# Nanobody substitutions against UPF0551 protein C8orf38

The target is mitochondrial UPF0551 protein C8orf38 from Lygus hesperus.

Target sequence: MILLRNFHLVPSRTCRSFSARSSPSPADYCINLVKQYDYENFLCTLLLPGNLRRAAFCIRAFNIEVSLIGDKITEENIGLMRYKWWNEALGGIYNEKSALKHPVVLELNKVIKEHKLLKRQFTRLITARSNSIPKTGFKTMTDMEAYAEESTSPVYYLILQAAGTNVLNVPTYL

Starting nanobody, numbered sequentially like the target: EVQLVESGGGLVQAGGSLRLSCVASGISLPDHNIAWYRQPPGNERDWVATIFELWIDPADSVKGRFTVSRDNAKNTLYLQMNSLEPEDTATYYCWDHFGNIWGQGTLVTVSS

Folding the sequences together gives this model.
Amino acid sequence: MILLRNFHLVPSRTCRSFSARSSPSPADYCINLVKQYDYENFLCTLLLPGNLRRAAFCIRAFNIEVSLIGDKITEENIGLMRYKWWNEALGGIYNEKSALKHPVVLELNKVIKEHKLLKRQFTRLITARSNSIPKTGFKTMTDMEAYAEESTSPVYYLILQAAGTNVLNVPTYL
Amino acid sequence: EVQLVESGGGLVQAGGSLRLSCVASGISLPDHNIAWYRQPPGNERDWVATIFELWIDPADSVKGRFTVSRDNAKNTLYLQMNSLEPEDTATYYCWDHFGNIWGQGTLVTVSS
Repeated sequence: MILLRNFHLVPSRTCRSFSARSSPSPADYCINLVKQYDYENFLCTLLLPGNLRRAAFCIRAFNIEVSLIGDKITEENIGLMRYKWWNEALGGIYNEKSALKHPVVLELNKVIKEHKLLKRQFTRLITARSNSIPKTGFKTMTDMEAYAEESTSPVYYLILQAAGTNVLNVPTYL
Repeated sequence: EVQLVESGGGLVQAGGSLRLSCVASGISLPDHNIAWYRQPPGNERDWVATIFELWIDPADSVKGRFTVSRDNAKNTLYLQMNSLEPEDTATYYCWDHFGNIWGQGTLVTVSS
């Protein structure tokens, strides 16, 4: 069953001012983020069963937020500050501290608890991007392959874990 | 250098309205997770509302009375406070979650 919620979010429209009395739910925010920045996976994720679909949108929204940090900053230290913030936000979730008021963090808190997702996989996604700050490119094919692995495979491990797959024996190339 | 500067505080009668501003420099407000906090006299800071991109989440205590808005061209965040009550008396701060940067605060006093 596919439920298409609120698609009138227009995050690419730069307006001079905006005011809202209510915002979409954290779950809907994640759906809209994936739709805007990763449309192919938005369509694929719609085909998943309901509880897995919510988790997959959340995991992919997290990956998009982390991947966009490099695109949105002009200063390396501001980018490192944002990666540190995401690590601290994850720490807060896994230590059951008060949730930070960010829609993806709020949704992650629910999804991580429901599916007992591994913190390490989220940390790998952050580290892959933070390690690529100051680089102008990859020096070797091995470096490029490592980046591709660390920026992609953890998403699939997390989705498989949410589906109930035992990830202890899952190959790194998944 | 990242800075946040609040303004617009003052004395207002109960039932009145006031609009606070938070002007940012060194960051683009739409790309940051910014919050309004308030510190009543003799108490700890309380969360008021958060804005991230188009996401707005107000605290229950101010829902329906306070409205958050942003002017991207001026890189300025606004807090419109209506139906003010004496318990809204506090120093109001804006905070950048990502940078852990606080403004200097602006005092709001609501008289009965």

All structures and binding effects here are computed estimates, untested by experiment.

## 1. H32Y+I51Y+L54W

Q: The binder's H32 in CDR1 hydrogen-bonds to target R82, while I51 and L54 in CDR2 rest against target F18. Is H32Y+I51Y+L54W predicted to bind more strongly?

A: No, predicted binding is far weaker, and the starting design remains the template. The mutant cannot be placed reliably on the target. The larger rings may crowd the interface, but none can be blamed individually.

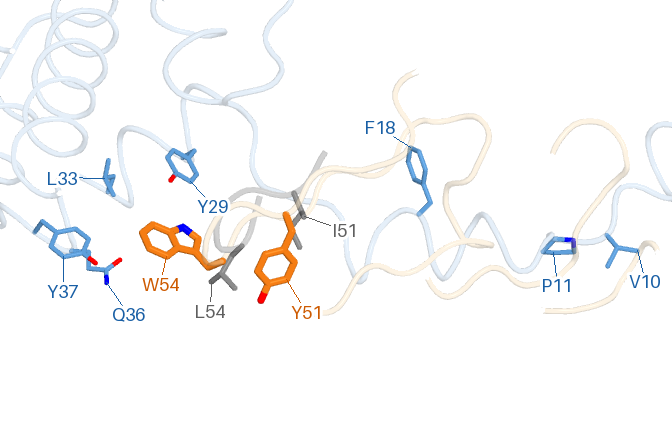
L54W and I51Y with target residues including F18, Y29 and Y37, showing old side chains in gray, new ones in orange and the target in blue. Only one of the repeated predictions is pictured each time, with dashes for its possible hydrogen bonds; some don't hold up in repeat predictions, and the text doesn't count them.

## 2. H97S

Q: The binder's H97 in CDR3 lies against target W85 and hydrogen-bonds to it through the backbone. What would you expect from H97S?

A: Expect much stronger binding, probably; this mutant becomes the template. Serine keeps the backbone bond and replaces ring packing with another hydrogen bond to W85. A small polar side chain seems to fit beside the tryptophan better than an imidazole ring.

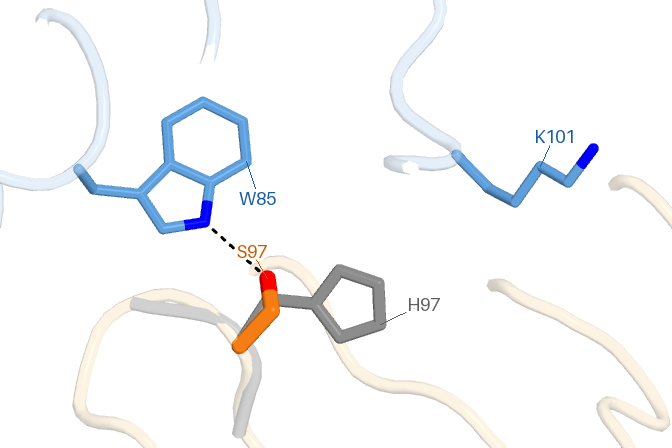
H97S with target W85 and K101.

## 3. S97I

Q: The template's S97 hydrogen-bonds to target W85 through both backbone and side chain. Is S97I predicted to be a weaker or stronger partner?

A: Much weaker, the prediction suggests, so serine stays. No dependable binding arrangement emerges. Isoleucine lacks the hydroxyl and branches close to the backbone, where there may be little room.

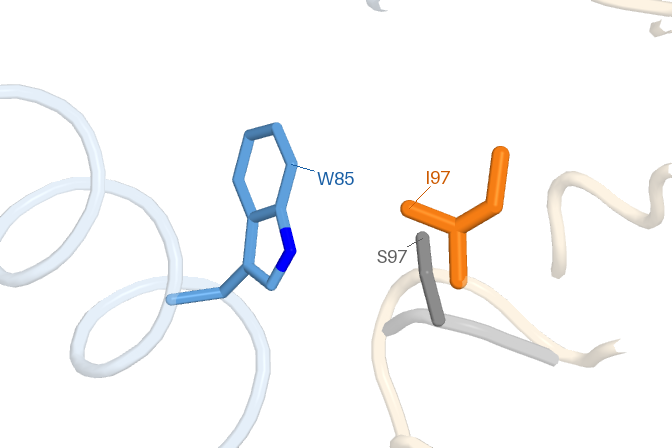
S97I beside target W85.

## 4. F52L

Q: The binder's F52 in CDR2 nestles among target Y29, E65, H102 and P103. Is predicted binding preserved with F52L?

A: No, it is sharply reduced in the model, and F52 is retained. Leucine touches H102 and P103 but no longer reaches Y29 or E65. Its short, branched shape may fill the site poorly.

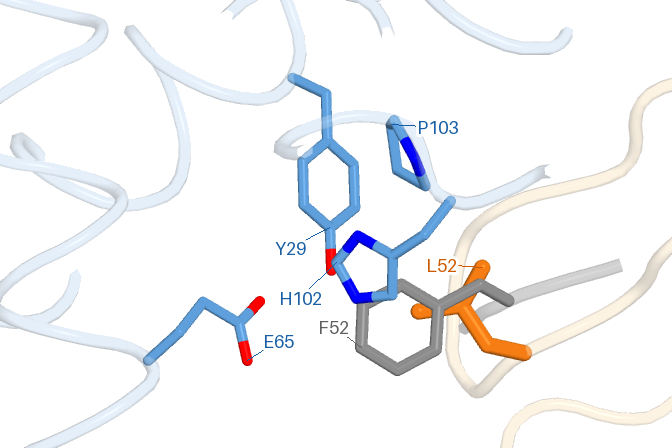
F52L with target Y29, E65, H102 and P103.

## 5. F52M

Q: The binder's F52 ring spans target Y29, E65, H102 and P103. Is F52M predicted to bind more strongly?

A: No, predicted binding is comparable, and the template is unchanged. Methionine touches only H102 and P103, just as leucine does, so contacts do not explain their different outcomes. Its longer, flexible chain may settle in more comfortably.

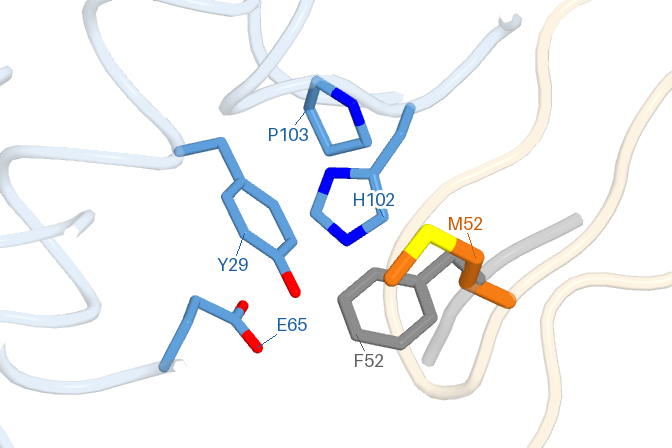
F52M with target Y29, E65, H102 and P103.

## 6. F52I+W55Y+I56Y

Q: In the binder's CDR2, F52 sits between target Y29, E65, H102 and P103. W55 contacts target S23, Y29, K101 to P103 and L106, and hydrogen-bonds to the P24 backbone. I56 touches target F18 and A20, its backbone bonding to S23. What would you expect from F52I+W55Y+I56Y?

A: Expect far weaker binding, likely; the template stands. The modeled placement is uncertain. Shrinking two aromatic residues while enlarging a neighbor may spoil the loop's fit.

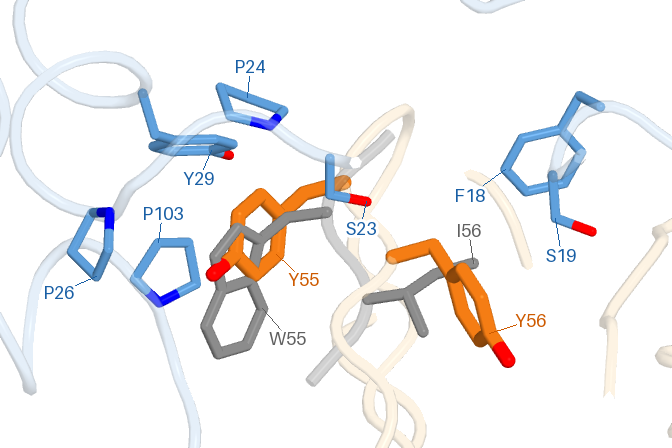
W55Y and I56Y with target residues including F18, S23, P24, Y29 and P103.

## 7. F52R+D57I+F98E

Q: The binder's F52 contacts target Y29, E65, H102 and P103, and D57, also in CDR2, grazes target K101 and L106. F98 in CDR3 leans on target R82, W85 and H102. Is F52R+D57I+F98E predicted to be a weaker or stronger partner?

A: Far weaker by prediction, so it is discarded. No convincing complex is found. Opposite charges are available on target E65 and R82, but burying charged groups in place of rings may cost more than pairing returns.

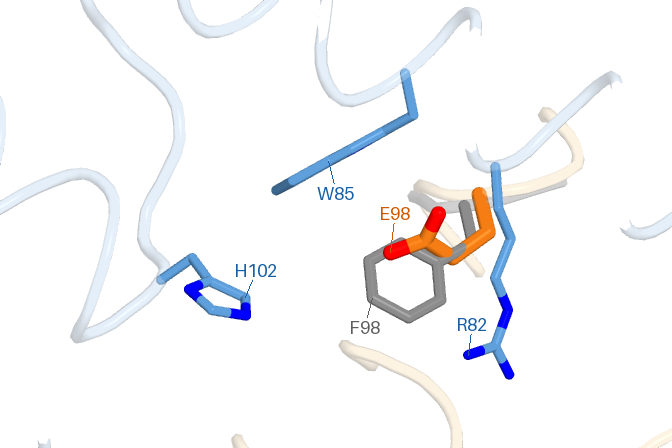
F98E, laid onto the template's pose, with target R82, W85 and H102.

## 8. S97L

Q: The binder's S97 is hydrogen-bonded to target W85. Is predicted binding preserved with S97L?

A: No, it falls steeply in the model, and serine stays. The mutant has no well-defined position on the target. Histidine, isoleucine and leucine all trail serine, suggesting that small size, the hydroxyl or both matter here.

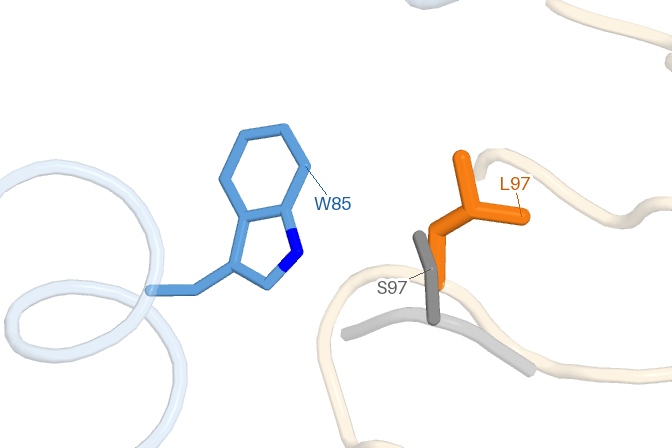
S97L beside target W85.

## 9. F98L

Q: The binder's F98 presses against target R82, W85 and H102. Is F98L predicted to bind more strongly?

A: No, predicted binding is weaker, and F98 is kept. Leucine retains R82 and W85 and reaches target M81, but loses H102; binder F52 also parts from target E65. A flat ring probably suits these flat side chains better than a branched hydrocarbon.

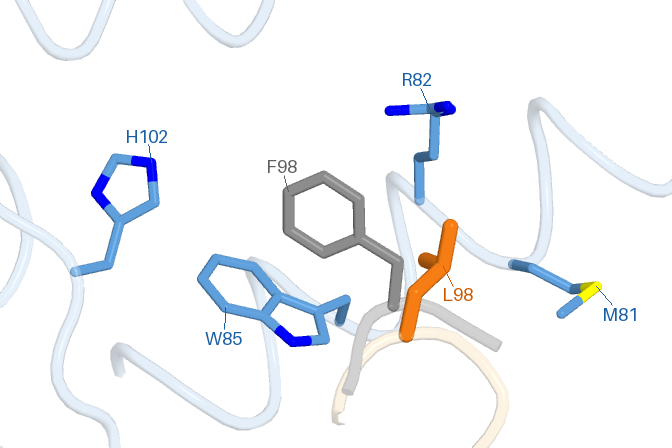
F98L with target M81, R82, W85 and H102.

## 10. T50W+L54Q+W55M

Q: In the binder's CDR2, T50 touches target K101 and L54 touches target F18. W55 covers target S23, Y29, K101 to P103 and L106, with a hydrogen bond to the P24 backbone. What would you expect from T50W+L54Q+W55M?

A: Expect much weaker binding, likely; the template holds. W50 spreads over target K101 to P103 and L106, while Q54 only skims S23. M55 touches P24, Y29 and P103 without the hydrogen bond, and binder F52 loses target E65. The new tryptophan apparently cannot offset these losses, and may itself disturb the loop.

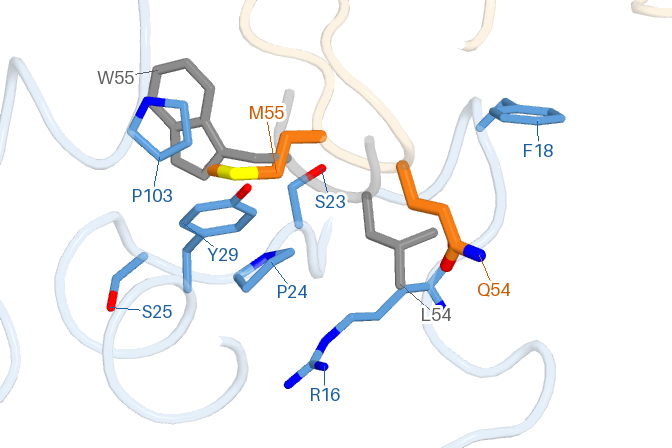
W55M and L54Q with target residues including F18, S23, P24, Y29 and P103.

## 11. D31E+F52L+F98Q

Q: The binder's D31 in CDR1 forms a salt bridge with target K72 and a backbone hydrogen bond to R82. F52 contacts target Y29, E65, H102 and P103, and F98 contacts R82, W85 and H102. Is D31E+F52L+F98Q predicted to be a weaker or stronger partner?

A: Much weaker in the model, so nothing carries forward. Its placement is unresolved. F52L is already very unfavorable alone, and removing the F98 ring probably adds to the damage. The effect of D31E cannot be separated.

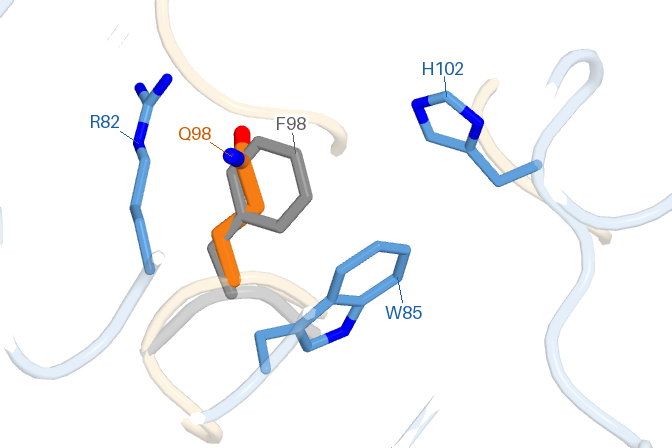
F98Q, laid onto the template's pose, with target R82, W85 and H102.

## 12. T50N+F98L+G99K

Q: The binder's T50 meets target K101, F98 meets R82, W85 and H102, and G99 in CDR3 brushes target M81. Is predicted binding preserved with T50N+F98L+G99K?

A: No, it is greatly reduced in the model, and the template stays. No reliable complex emerges. F98L alone is milder, so the other substitutions probably contribute. Lysine, for example, restricts a flexible glycine position and brings positive charge near target R82.

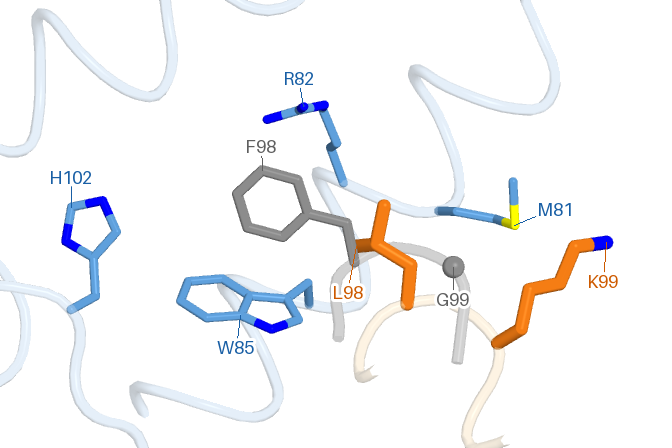
F98L and G99K with target M81, R82, W85 and H102.

## 13. N33Y

Q: The binder's N33 in CDR1 hydrogen-bonds to the backbone of target K101 and touches H102. Is N33Y predicted to bind more strongly?

A: No, predicted binding is far weaker, so N33 remains. Tyrosine keeps the bond and contacts target W85 and L100 to H102. However, binder W55 loses target H102, L106 and its bond to P24. The bulky ring seems to gain its contacts by displacing another part of the interface.

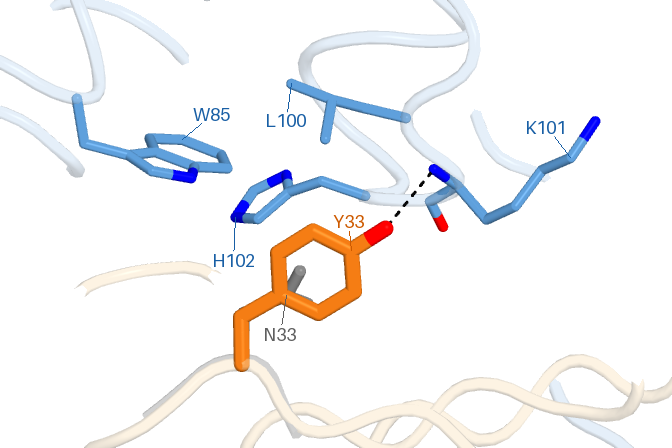
N33Y with target W85, L100, K101 and H102.

## 14. E53Q

Q: The binder's E53 in CDR2 forms a salt bridge with target K72 and lies close to the like-charged target E65. What would you expect from E53Q?

A: Expect stronger binding, probably; E53Q joins H97S in the template. Glutamine gives up the salt bridge and rests against target Y29, while binder W55 loses Y29 and its bond to P24. Relief of the repulsion from E65 plausibly outweighs these losses.

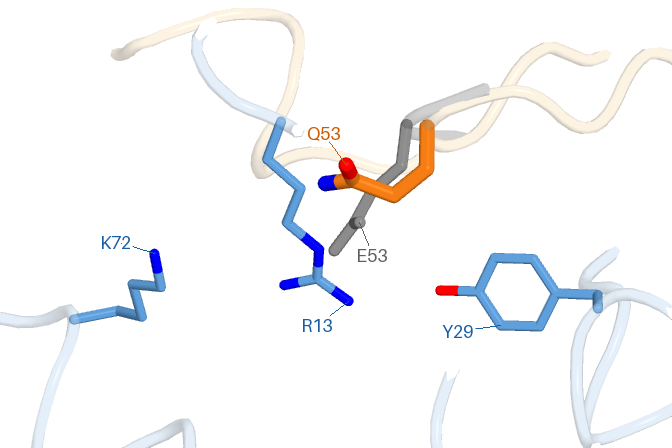
E53Q with target R13, Y29 and K72.

## 15. H32Q+F52Y+I56T

Q: The binder's H32 hydrogen-bonds to target R82, and F52 contacts target Y29, E65, H102 and P103. I56 touches target F18 and bonds to S23 through its backbone. Is H32Q+F52Y+I56T predicted to be a weaker or stronger partner?

A: Stronger, the model suggests, and all three substitutions enter the template. Y52 keeps the ring's contacts and adds a hydrogen bond to E65. Q32 only grazes R82, and T56 keeps the S23 bond but leaves F18. As the binder shifts, its N33 loses target H102 and its L54 loses a backbone bond to S23. The tyrosine hydroxyl is a plausible source of the gain, though no mutant isolates it.

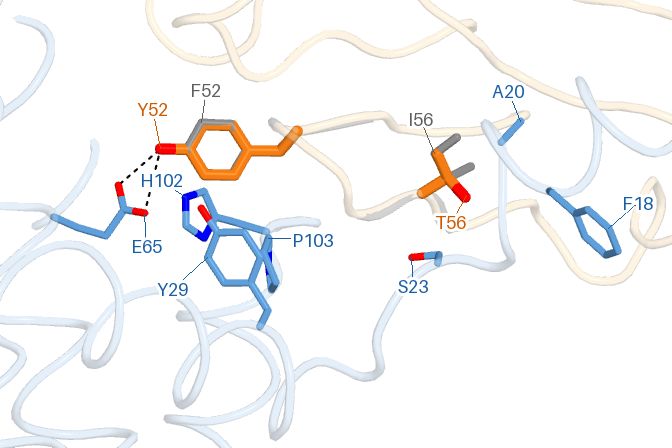
F52Y and I56T with target residues including S23, Y29, E65, H102 and P103.

## 16. N33Y+L54Q+F98Q

Q: The template's N33 bonds to the backbone of target K101, L54 lightly touches target S23 and P24, and F98 contacts target R82, W85 and H102. Is predicted binding preserved with N33Y+L54Q+F98Q?

A: No, it drops heavily in the model, and the template is retained. Y33 keeps its bond and contacts target W85 and L100 to H102. Q54 reaches F18, and binder W55 gains S23 and P24, including a hydrogen bond, but Q98 holds only W85. Crowding at position 33 and loss of the F98 ring probably outweigh the additions.

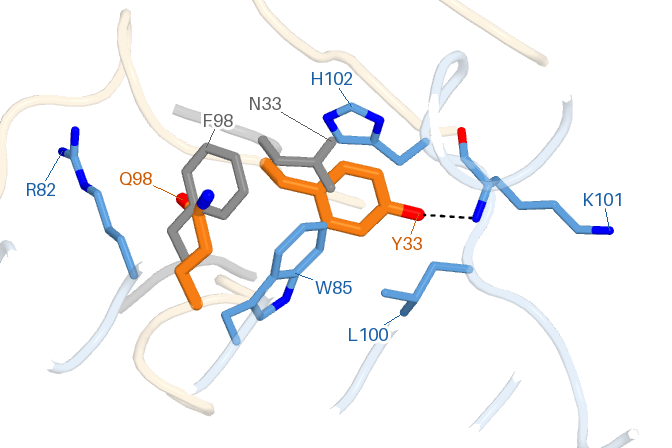
N33Y and F98Q with target R82, W85, L100, K101 and H102.

## 17. F98S

Q: The binder's F98 bridges target R82, W85 and H102. Is F98S predicted to bind more strongly?

A: No, predicted binding is much weaker, and F98 stays. Serine makes only glancing contact with target M81 and W85, although binder W55 regains target Y29. Leucine's milder penalty suggests that nonpolar bulk helps here, with the full ring preferred.

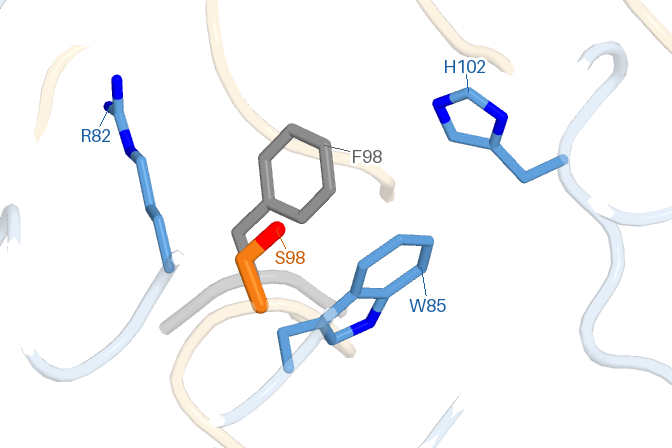
F98S with target R82, W85 and H102.

## 18. W55P

Q: The binder's W55 lies across target K101, H102, P103 and L106. What would you expect from W55P?

A: Expect far weaker binding, likely; tryptophan is kept. The model cannot settle on a trustworthy complex. Proline removes a broad contact surface and constrains the backbone, either of which could unseat CDR2.

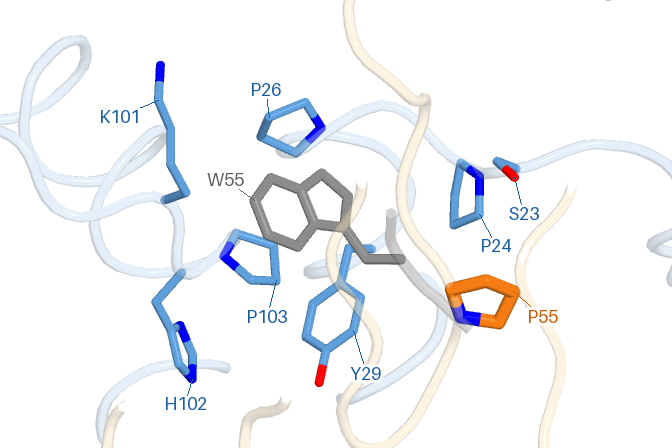
W55P with target residues including Y29, K101, H102 and P103.

## What the target wants from a binder

The best design carries H32Q+F52Y+E53Q+I56T+H97S. It has a confidently modeled interface and is predicted to bind far more strongly than the starting nanobody.

Final sequence: EVQLVESGGGLVQAGGSLRLSCVASGISLPDQNIAWYRQPPGNERDWVATIYQLWTDPADSVKGRFTVSRDNAKNTLYLQMNSLEPEDTATYYCWDSFGNIWGQGTLVTVSS

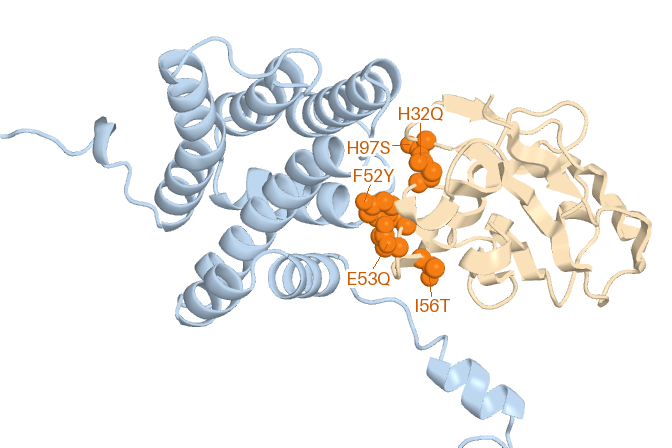
The final complex, with the target pale blue, the binder pale orange and side chains that differ from the start as orange spheres.

The predictions favor aromatic side chains at three binder positions. Y52 sits among target Y29, H102 and P103 and hydrogen-bonds to E65; methionine can stand in for the original phenylalanine, but leucine cannot. W55 covers the target's K101–H102 loop and helical P103 and L106. F98 spans target R82, W85 and H102.

Around these, the predictions favor compact or neutral polar binder residues: S97 bonding to target W85, N33 bonding to the K101 backbone, and uncharged Q53 near E65. The binder also keeps D31 paired with target K72, T50 and framework W47 against K101, and the T56 backbone bonded to S23, though none of these is tested alone.

The predictions argue against bulk at binder positions 33 and 97, negative charge at 53, and small replacements for the rings at 55 and 98. Extra contacts are a poor bargain when they seem to pull those rings away from the target.